Designing a minibinder against dTDP-4-dehydrorhamnose 3,5-epimerase

The target is dTDP-4-dehydrorhamnose 3,5-epimerase from Acetobacteraceae, or possibly one domain of it. Its site combines exposed strands, a short helix and neighboring loops.

Target sequence: MLFRQAEISGARTITLPRHHDERGSFGRIFDRERFADNGISCNFVQASISRTSYAGTLRGLHFQRFPHAEAKLVHCLRGEMYDVICDLRPDSPTYLKHQSFYLNCSDNEMIFIPPGCAHGFMTLSDDVEVLYAMSDIYAPDHAMGLRFDDPVLGISWPRPVAHISTRDLEWPKYKDSKHHDRIK

Starting binder, 64 residues: MEIEVRENIFLFKADPEEALKAVRMLRRRLKRHGARIIFFDGVNGRYRIKVDVDKEKLEEILRE

Backbone model:
């Protein structure tokens, strides 16, 4: 595993080695000791796979507020996607900055997202599969979001949005939000 | 399209569809050279692609 610091403070890109033989490939996506050696000591307690059928589908931007703030691992298993992280931590040196990644399933890349960051993505192909691991449980009463088009961030999405949920359209803009996650 | 190479970063202004074509093209070329994209992002129509080769090599790959 090769860990690189991202521009968002505490975020990482992770290159995952794969071992090939005549049957296919094998690769470890999580190794507690290797993660700890690189300063990532959180426990991942839930993992999920999402499948998104159509290119131009946007999911996000999502986070959970205190006390259910979560770190995430994000790995593209199938297709290609544009992955975005936004720093919502008021005392971070990268507060209100975002960073994005082109993730292709054949590149063996994974993103580590620290707690207090919002996450979203847009699919760039049909049939995108994403593996998530989270350091906290899904807590619906603590599930929060931010609009994908918030002018505070100025995210440039590499295609028009074709599909988005009503919930993801209804998130407040940052300036109109009274999110109290920063209090903690 | 306006372009610039600064260190190991390809900087360009593009429409979204052009930006997607550019990242797909650069990824294919980088893979032939044993190289990869570190990140691809953008703010207000200005995009950055950071790569794991130096400026001279990146400029060579972009000329292909």
């Amino acid at each position: 595993m090769l860990f690189r610091q991202a521009e968002i403070s505490g975020a990482r890109t992770i290159t995952l080695p794969r071992h090939h033989d005549e049957r296919g490939s094998f690769g470890r996506i999580f190794d507690r000791e290797r993660f700890a050696d690189n300063g990532i000591s959180c426990n991942f307690v839930q993992a999920s796979i999402s499948r998104t059928s159509y290119a131009g589908t946007l999911r996000g931007l999502h986070f959970q507020r205190f006390p259910h703030a979560e770190a995430k691992l994000v790995h593209c298993l199938r297709g290609e996607m544009y992955d975005v992280i936004c720093d919502l931590r008021p005392d971070s040196p990268t507060y209100l900055k975002h960073q994005s990644f082109y993730l292709n399933c054949s590149d063996n890349e994974m993103i580590f997202i620290p707690p207090g960051c919002a996450h979203g993505f847009m699919t760039l192909s049909d049939d995108v599969e994403v593996l998530y691991a989270m350091s906290d449980i899904y807590a619906p009463d603590h599930a929060m979001g931010l609009r994908f088009d918030d002018p505070v961030l100025g995210i440039s999405w590499p295609r028009p949005v074709a599909h988005i949920s009503t919930r993801d359209l209804e998130w407040p803009k940052y300036k109109d939000s009274k999110h109290h996650d920063r209090i903690k | 399209m306006e372009i610039e190479v600064r260190e190991n970063i390809f900087l360009f202004k593009a429409d979204p569809e052009e930006a997607l074509k550019a990242v797909r093209m650069l990824r294919r070329r980088l893979k032939r050279h044993g190289a990869r994209i570190i990140f691809f992002d953008g703010v207000n129509g200005r995009y950055r692609i950071k790569v794991d080769v130096d400026k001279e090599k990146l400029e060579e790959i972009l000329r292909e």

The binder's first helix lies across target Tyr102 and Leu124 and reaches toward Asp107. Its third strand runs alongside target residues 98 to 102, while the following loop and fourth strand meet the target loop around Ser156. Every structure and outcome here is an in silico prediction, not a measurement.

Each candidate edits the binder and is compared with the running best, initially the starting design.

Problem 1. What do Leu20Arg in the first helix and Gly42Asp in the third strand do together?

Solution. Predicted binding is greatly reduced, and no reliable pose emerges. Leu20 previously packed against target Leu124, while the Gly42 backbone hydrogen-bonded to target Tyr82, His98 and Ser156. Charged side chains may suit neither close approach, but their effects cannot be separated.

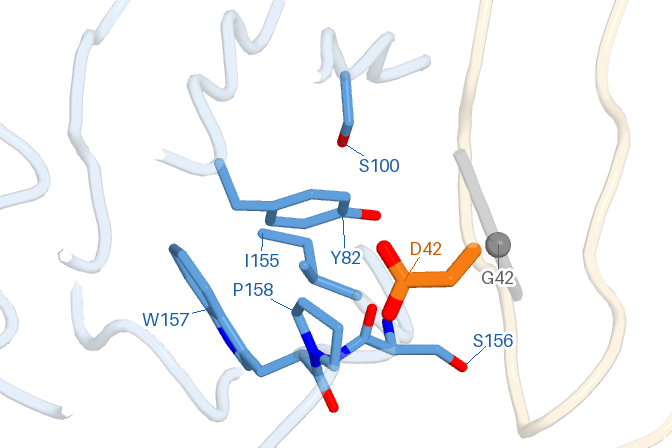
Gly42Asp is overlaid on the earlier pose near target Tyr82, Ser100 and Ser156, with the old side chain gray, the new one orange and target residues blue. These views use one predicted model apiece and draw its polar contacts as dashes; a bond that most other predictions lack is treated as absent in the text.

Problem 2. How does Leu20Tyr fare by itself?

Solution. It ranks far worse, leaving the binder's placement uncertain. The spot beside target Leu124 that accommodates leucine may be too tight for a rigid ring with a polar tip.

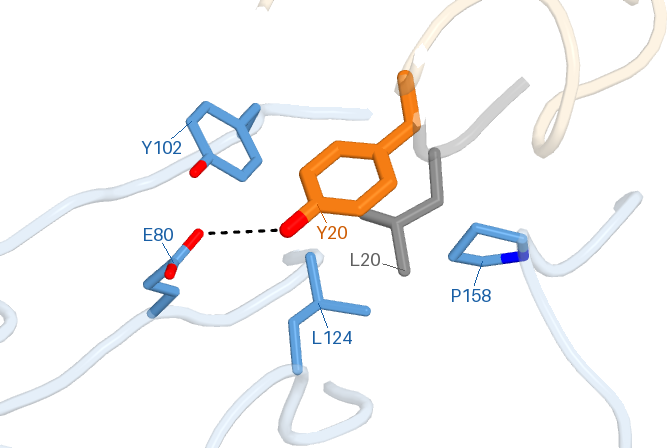
Leu20Tyr is shown with target Glu80, Tyr102 and Leu124.

Problem 3. What follows from Val23Phe, a helical turn further along?

Solution. The candidate is a much poorer predicted binder, without a dependable pose. Val23 rests against target Tyr102, and phenylalanine probably needs more room than that contact allows.

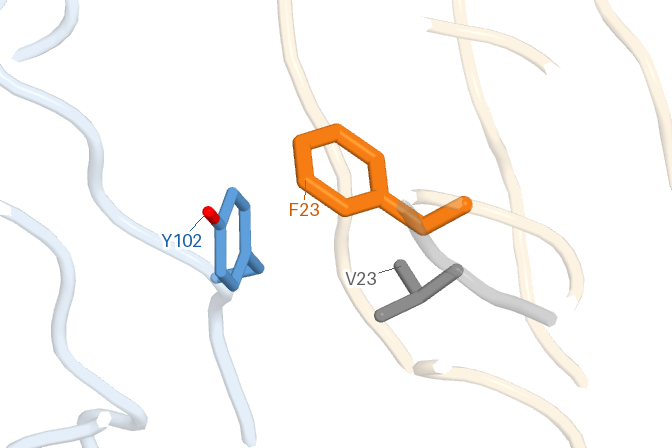
Val23Phe is shown with target Tyr102.

Problem 4. How do the helix edits Pro16Arg and Val23Ile compare with the running best?

Solution. They rank far worse, and the model cannot settle on a complex. Pro16 packed against target Pro158 and Arg159, so arginine could meet a like charge. Isoleucine might crowd target Tyr102. Either edit could be responsible.

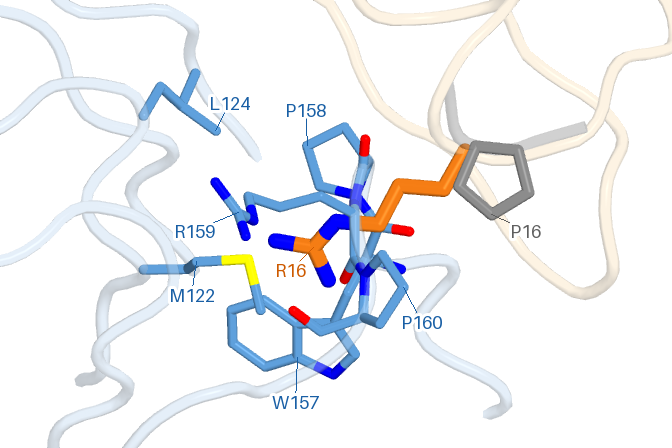
Pro16Arg is overlaid on the earlier pose near target Trp157, Pro158 and Arg159.

Problem 5. What happens with Tyr47Leu and Arg48Lys in the fourth strand?

Solution. Predicted binding is reduced, and the pose becomes uncertain. The candidate removes the ring that lay against target Ser156 and shortens the side chain that formed a salt bridge with target Glu7. Keeping the positive charge is not enough in this pairing.

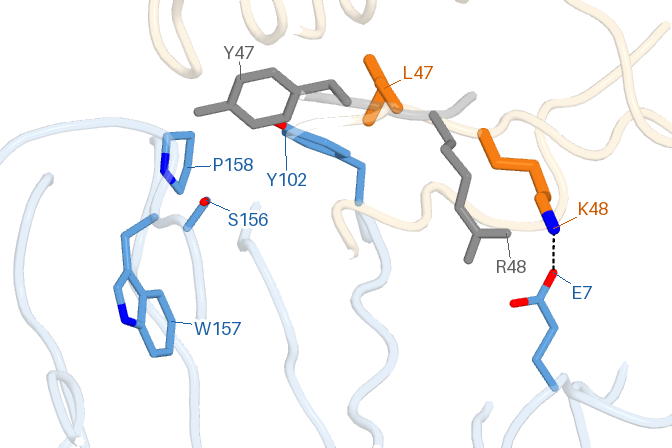
Tyr47Leu and Arg48Lys are shown with target Glu7, Ser156 and Pro158.

Problem 6. What is the effect of Lys31Arg in the helix with Asp41Thr in the third strand?

Solution. The candidate is predicted to bind much more tightly and becomes the running best. Lys31 only grazed target Ser106 and Asp107, whereas Arg31 forms a salt bridge with Asp107. Thr41 keeps the aspartate's packing on target Ser100, adds packing on Gln99 and hydrogen-bonds to the Ser100 backbone.

Binder Arg36 also gains a hydrogen bond to the target's Asp107 backbone, and binder Phe40 gains backbone pairing with Ser100. Arginine's reach and threonine's preference for strands may both help.

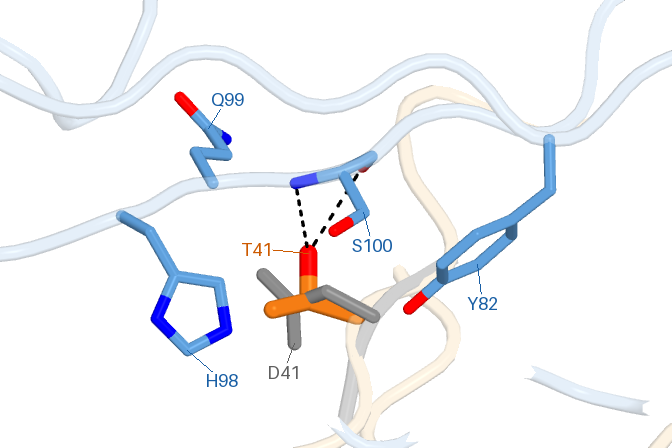
Asp41Thr is shown with target His98, Gln99 and Ser100.

Problem 7. What comes of Arg27Met in the helix with Arg48Asn?

Solution. This pair is computed to be strongly unfavorable and yields no trustworthy pose. Arg27 packed on target Tyr102 and Asn104, hydrogen-bonded to Asn104 and Ser106, and paired with Asp107. Neutral replacements can keep neither that salt bridge nor the one from Arg48 to target Glu7, a plausible reason for the drop.

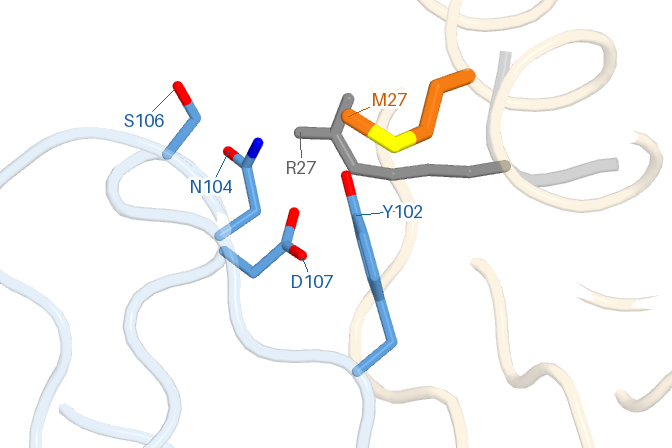
Arg27Met is shown with target Tyr102, Asn104, Ser106 and Asp107.

Problem 8. How do Phe39Gln and Phe40Leu in the third strand fare?

Solution. They rank far worse, with the binding arrangement unresolved. Phe39 packed against target Glu7 and Phe101. Phe40 contacted target Tyr82, Tyr102 and Pro158 while its backbone paired with the target strand. Losing both rings probably removes packing that supports this pairing.

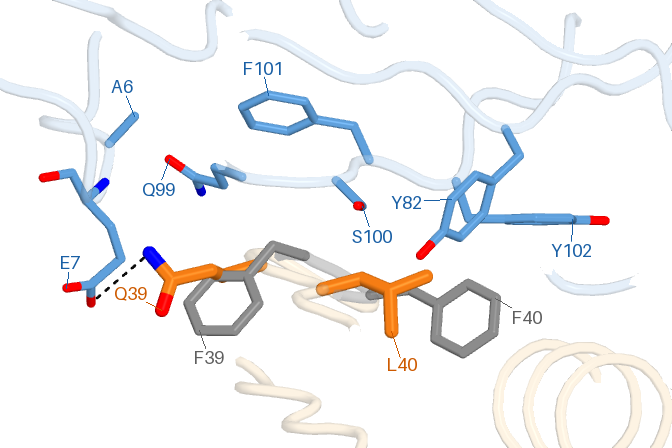
Phe39Gln and Phe40Leu are shown with target Glu7, Tyr82, Phe101 and Tyr102.

Problem 9. What do Arg31Asn and, in the loop after the helix, Arg36Met do?

Solution. Predicted binding is sharply reduced, and the pose shifts. Asn31 has no steady contact where arginine paired with target Asp107. Met36 packs on Asp107 but loses arginine's hydrogen bond to that backbone and its salt bridge with target Glu109.

Binder Arg27 also loses its hydrogen bonds to target Asn104 and Ser106. New packing elsewhere, such as binder Leu20 on target Tyr102, does not compensate, suggesting that this acidic patch prefers positive partners.

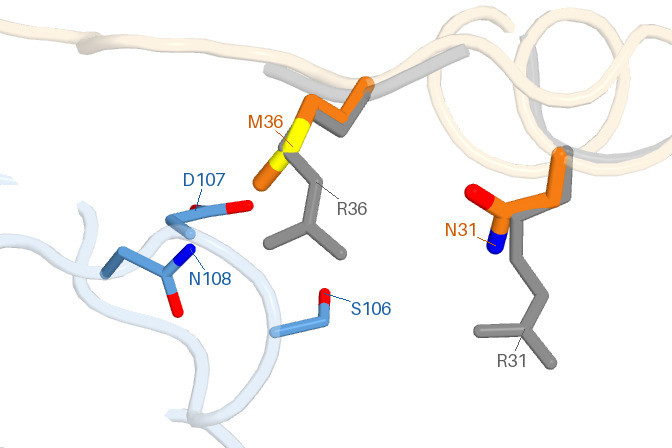
Arg31Asn and Arg36Met are shown near target Ser106, Asp107 and Asn108, with the old binder overlaid on the new pose.

Problem 10. Where does Arg31Lys with Tyr47Ile rank?

Solution. It ranks far worse, and no pose is convincing. Position 31 returns to the lysine that earlier barely reached target Asp107, while position 47 loses its ring against target Ser156. Both edits could contribute.

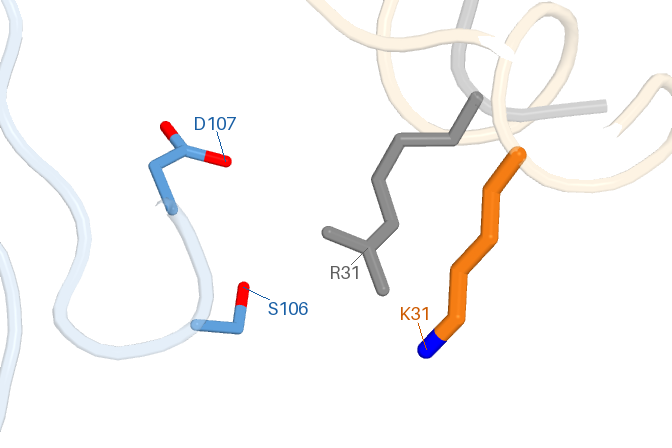
Arg31Lys is shown with target Ser106 and Asp107.

Problem 11. What results from Phe39Tyr with the loop edit Asp52Tyr?

Solution. The candidate is predicted to bind far more weakly and cannot be placed reliably. Tyrosine adds a hydroxyl to the ring that packed on target Glu7 and Phe101, while Asp52 only brushed target Arg4. The contacts do not reveal which change matters.

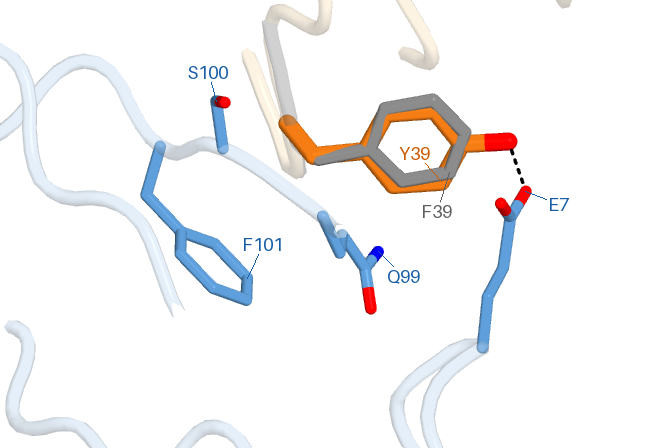
Phe39Tyr is shown with target Glu7, Gln99, Ser100 and Phe101.

Problem 12. How does Tyr47Trp fare alone?

Solution. It is a better predicted binder and is carried forward. Tyrosine packed only on target Ser156, whereas tryptophan also reaches Tyr82, Trp157 and Pro158. Its broader ring system appears to cover this largely nonpolar patch more fully.

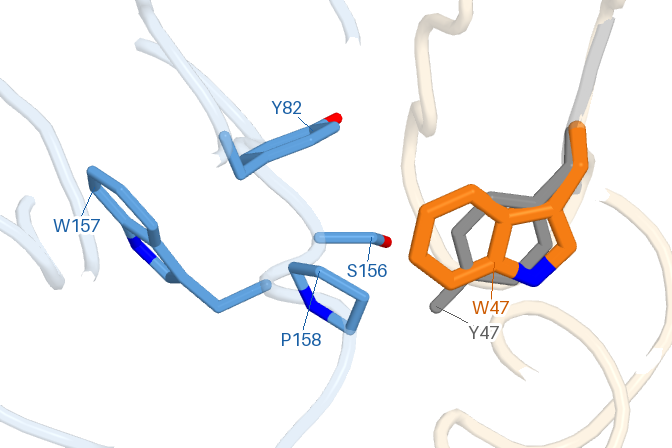
Tyr47Trp is shown with target Tyr82, Ser156, Trp157 and Pro158.

Problem 13. What follows from Trp47Arg with Arg48Ser?

Solution. Predicted binding is greatly reduced, with no clear pose. The candidate gives up both the indole against the target's Trp157 patch and the side chain that paired with target Glu7. An arginine one position earlier apparently cannot make up for these losses.

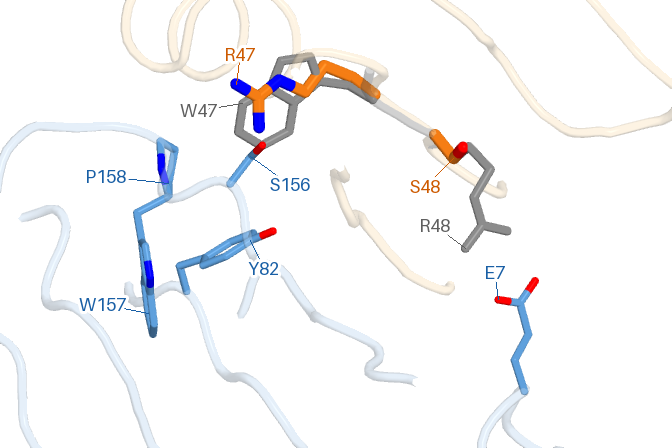
Trp47Arg and Arg48Ser are overlaid on the earlier pose near target Glu7, Tyr82 and Trp157.

Problem 14. What do Val43Ser, ending the third strand, and Asn44Arg, in the next loop, do?

Solution. Predicted binding is improved, and both edits join the running best. Ser43 hydrogen-bonds to target His98, where valine merely packed, although binder Gly42 loses its bond to that histidine. Arg44 keeps the backbone bonds to target Gly154 and Ser156, packs on Gly154, and adds hydrogen bonds to the Pro151 and Val152 backbones. Arginine's long donor side chain plausibly suits exposed loop carbonyls, though neither edit is tested alone.

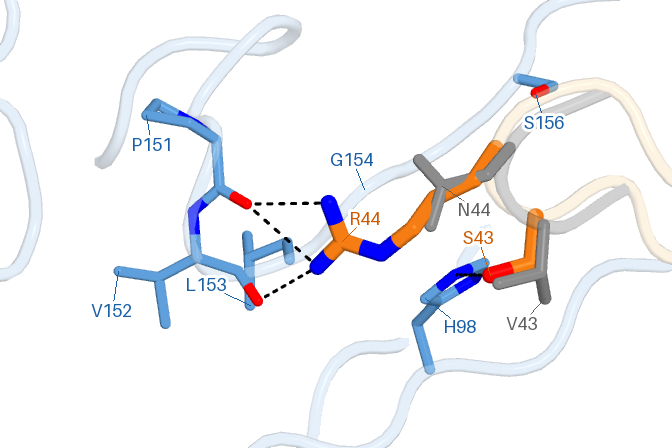
Val43Ser and Asn44Arg are shown with target His98, Pro151, Val152 and Gly154.

Problem 15. What is the effect of Pro16Val?

Solution. It is a poorer predicted binder. Proline packed on target Pro158, while valine lies against Arg159 and Pro160. Binder Glu17 gains packing on those same residues and a backbone bond to Pro158, yet these bring no net benefit. Proline may shape the start of the helix better.

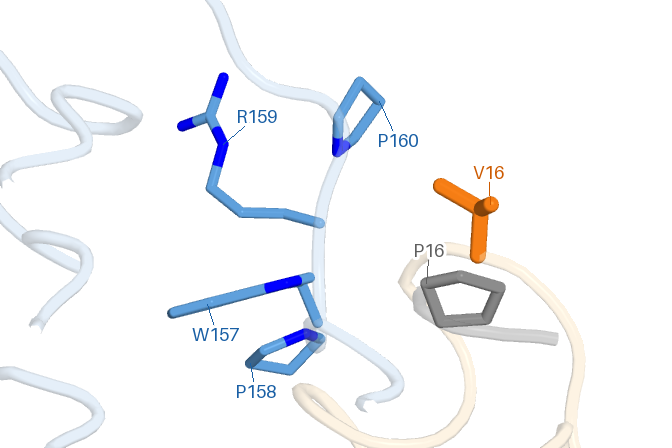
Pro16Val is shown with target Pro158, Arg159 and Pro160.

Problem 16. How does Ile38Met in the third strand compare?

Solution. It ranks worse. Isoleucine lightly touches target Thr13 and Phe101, and methionine just as lightly touches Arg4 and Phe101. These contacts explain little; isoleucine's shape may better support the binder's own strand.

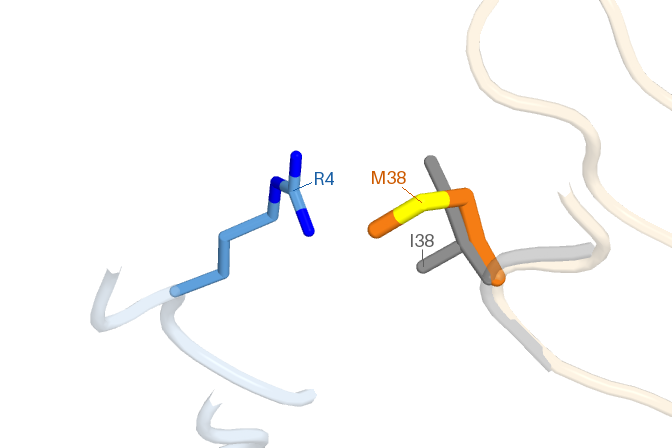
Ile38Met is shown with target Arg4.

Problem 17. What happens when Ile38Val accompanies Arg44His?

Solution. The combination is computed to be unfavorable. Val38 retains only a glancing contact with target Phe101. His44 keeps the contacts with target Gly154 and Ser156 but loses the hydrogen bonds to Pro151 and Val152. Its shorter reach is a likely factor, though valine may share the cost.

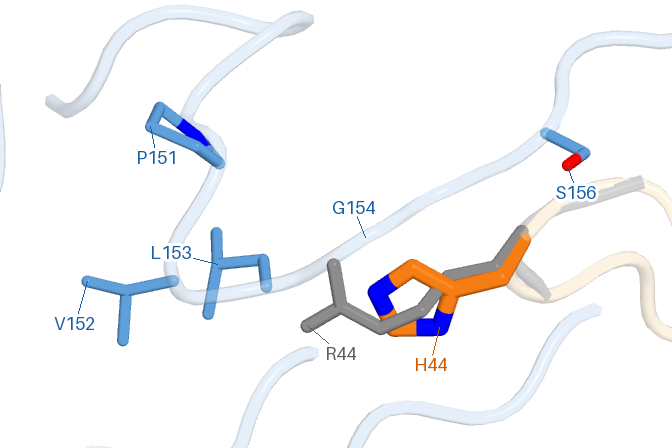
Arg44His is shown with target Pro151, Val152, Gly154 and Ser156.

Problem 18. What does Arg27Ala do?

Solution. The candidate is predicted to bind more weakly. Alanine still touches target Tyr102 but gives up the packing on Asn104, the hydrogen bond to Ser106 and the salt bridge with Asp107. Added packing by binder Arg24, Arg31 and Ile38 does not offset this, suggesting that Arg27's reach and charge matter.

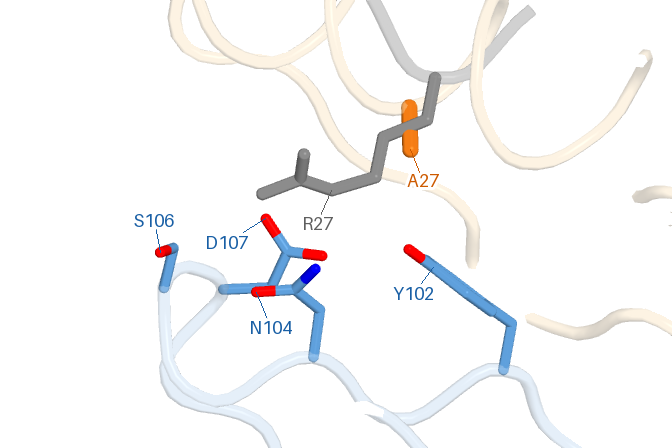
Arg27Ala is shown with target Tyr102, Asn104, Ser106 and Asp107.

The overall best is candidate 14, carrying Lys31Arg, Asp41Thr, Val43Ser, Asn44Arg and Tyr47Trp. It ranks far better than the start and has a confidently predicted interface.

Final sequence: MEIEVRENIFLFKADPEEALKAVRMLRRRLRRHGARIIFFTGSRGRWRIKVDVDKEKLEEILRE

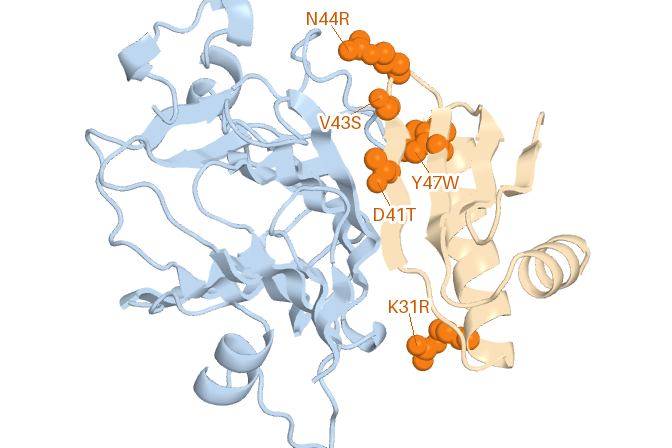
The final complex shows the target in pale blue, the binder in pale orange and side chains that differ from the start as orange spheres.

For this target, the predictions favor a binder strand paired with target Ser100 and Phe101, with phenylalanines at 39 and 40, threonine at 41, glycine at 42 and serine at 43 facing target His98. Beyond it, they favor arginine at 44 for the target's loop backbone and tryptophan at 47 for the patch formed by Tyr82, Trp157 and Pro158.

They also favor arginines opposite acidic groups: binder 27 and 31 toward target Asp107, 36 toward Glu109, 48 toward Glu7, and the unedited 24 toward Glu80. Many of these preferences rest on paired edits. Single edits support Pro16, Leu20, Val23, Arg27, Ile38 and Trp47 over the alternatives tried alone. The predictions argue against aromatic bulk at 20 and 23, stripping rings from the binder's strands, and neutralizing the arginines that face the target's acids.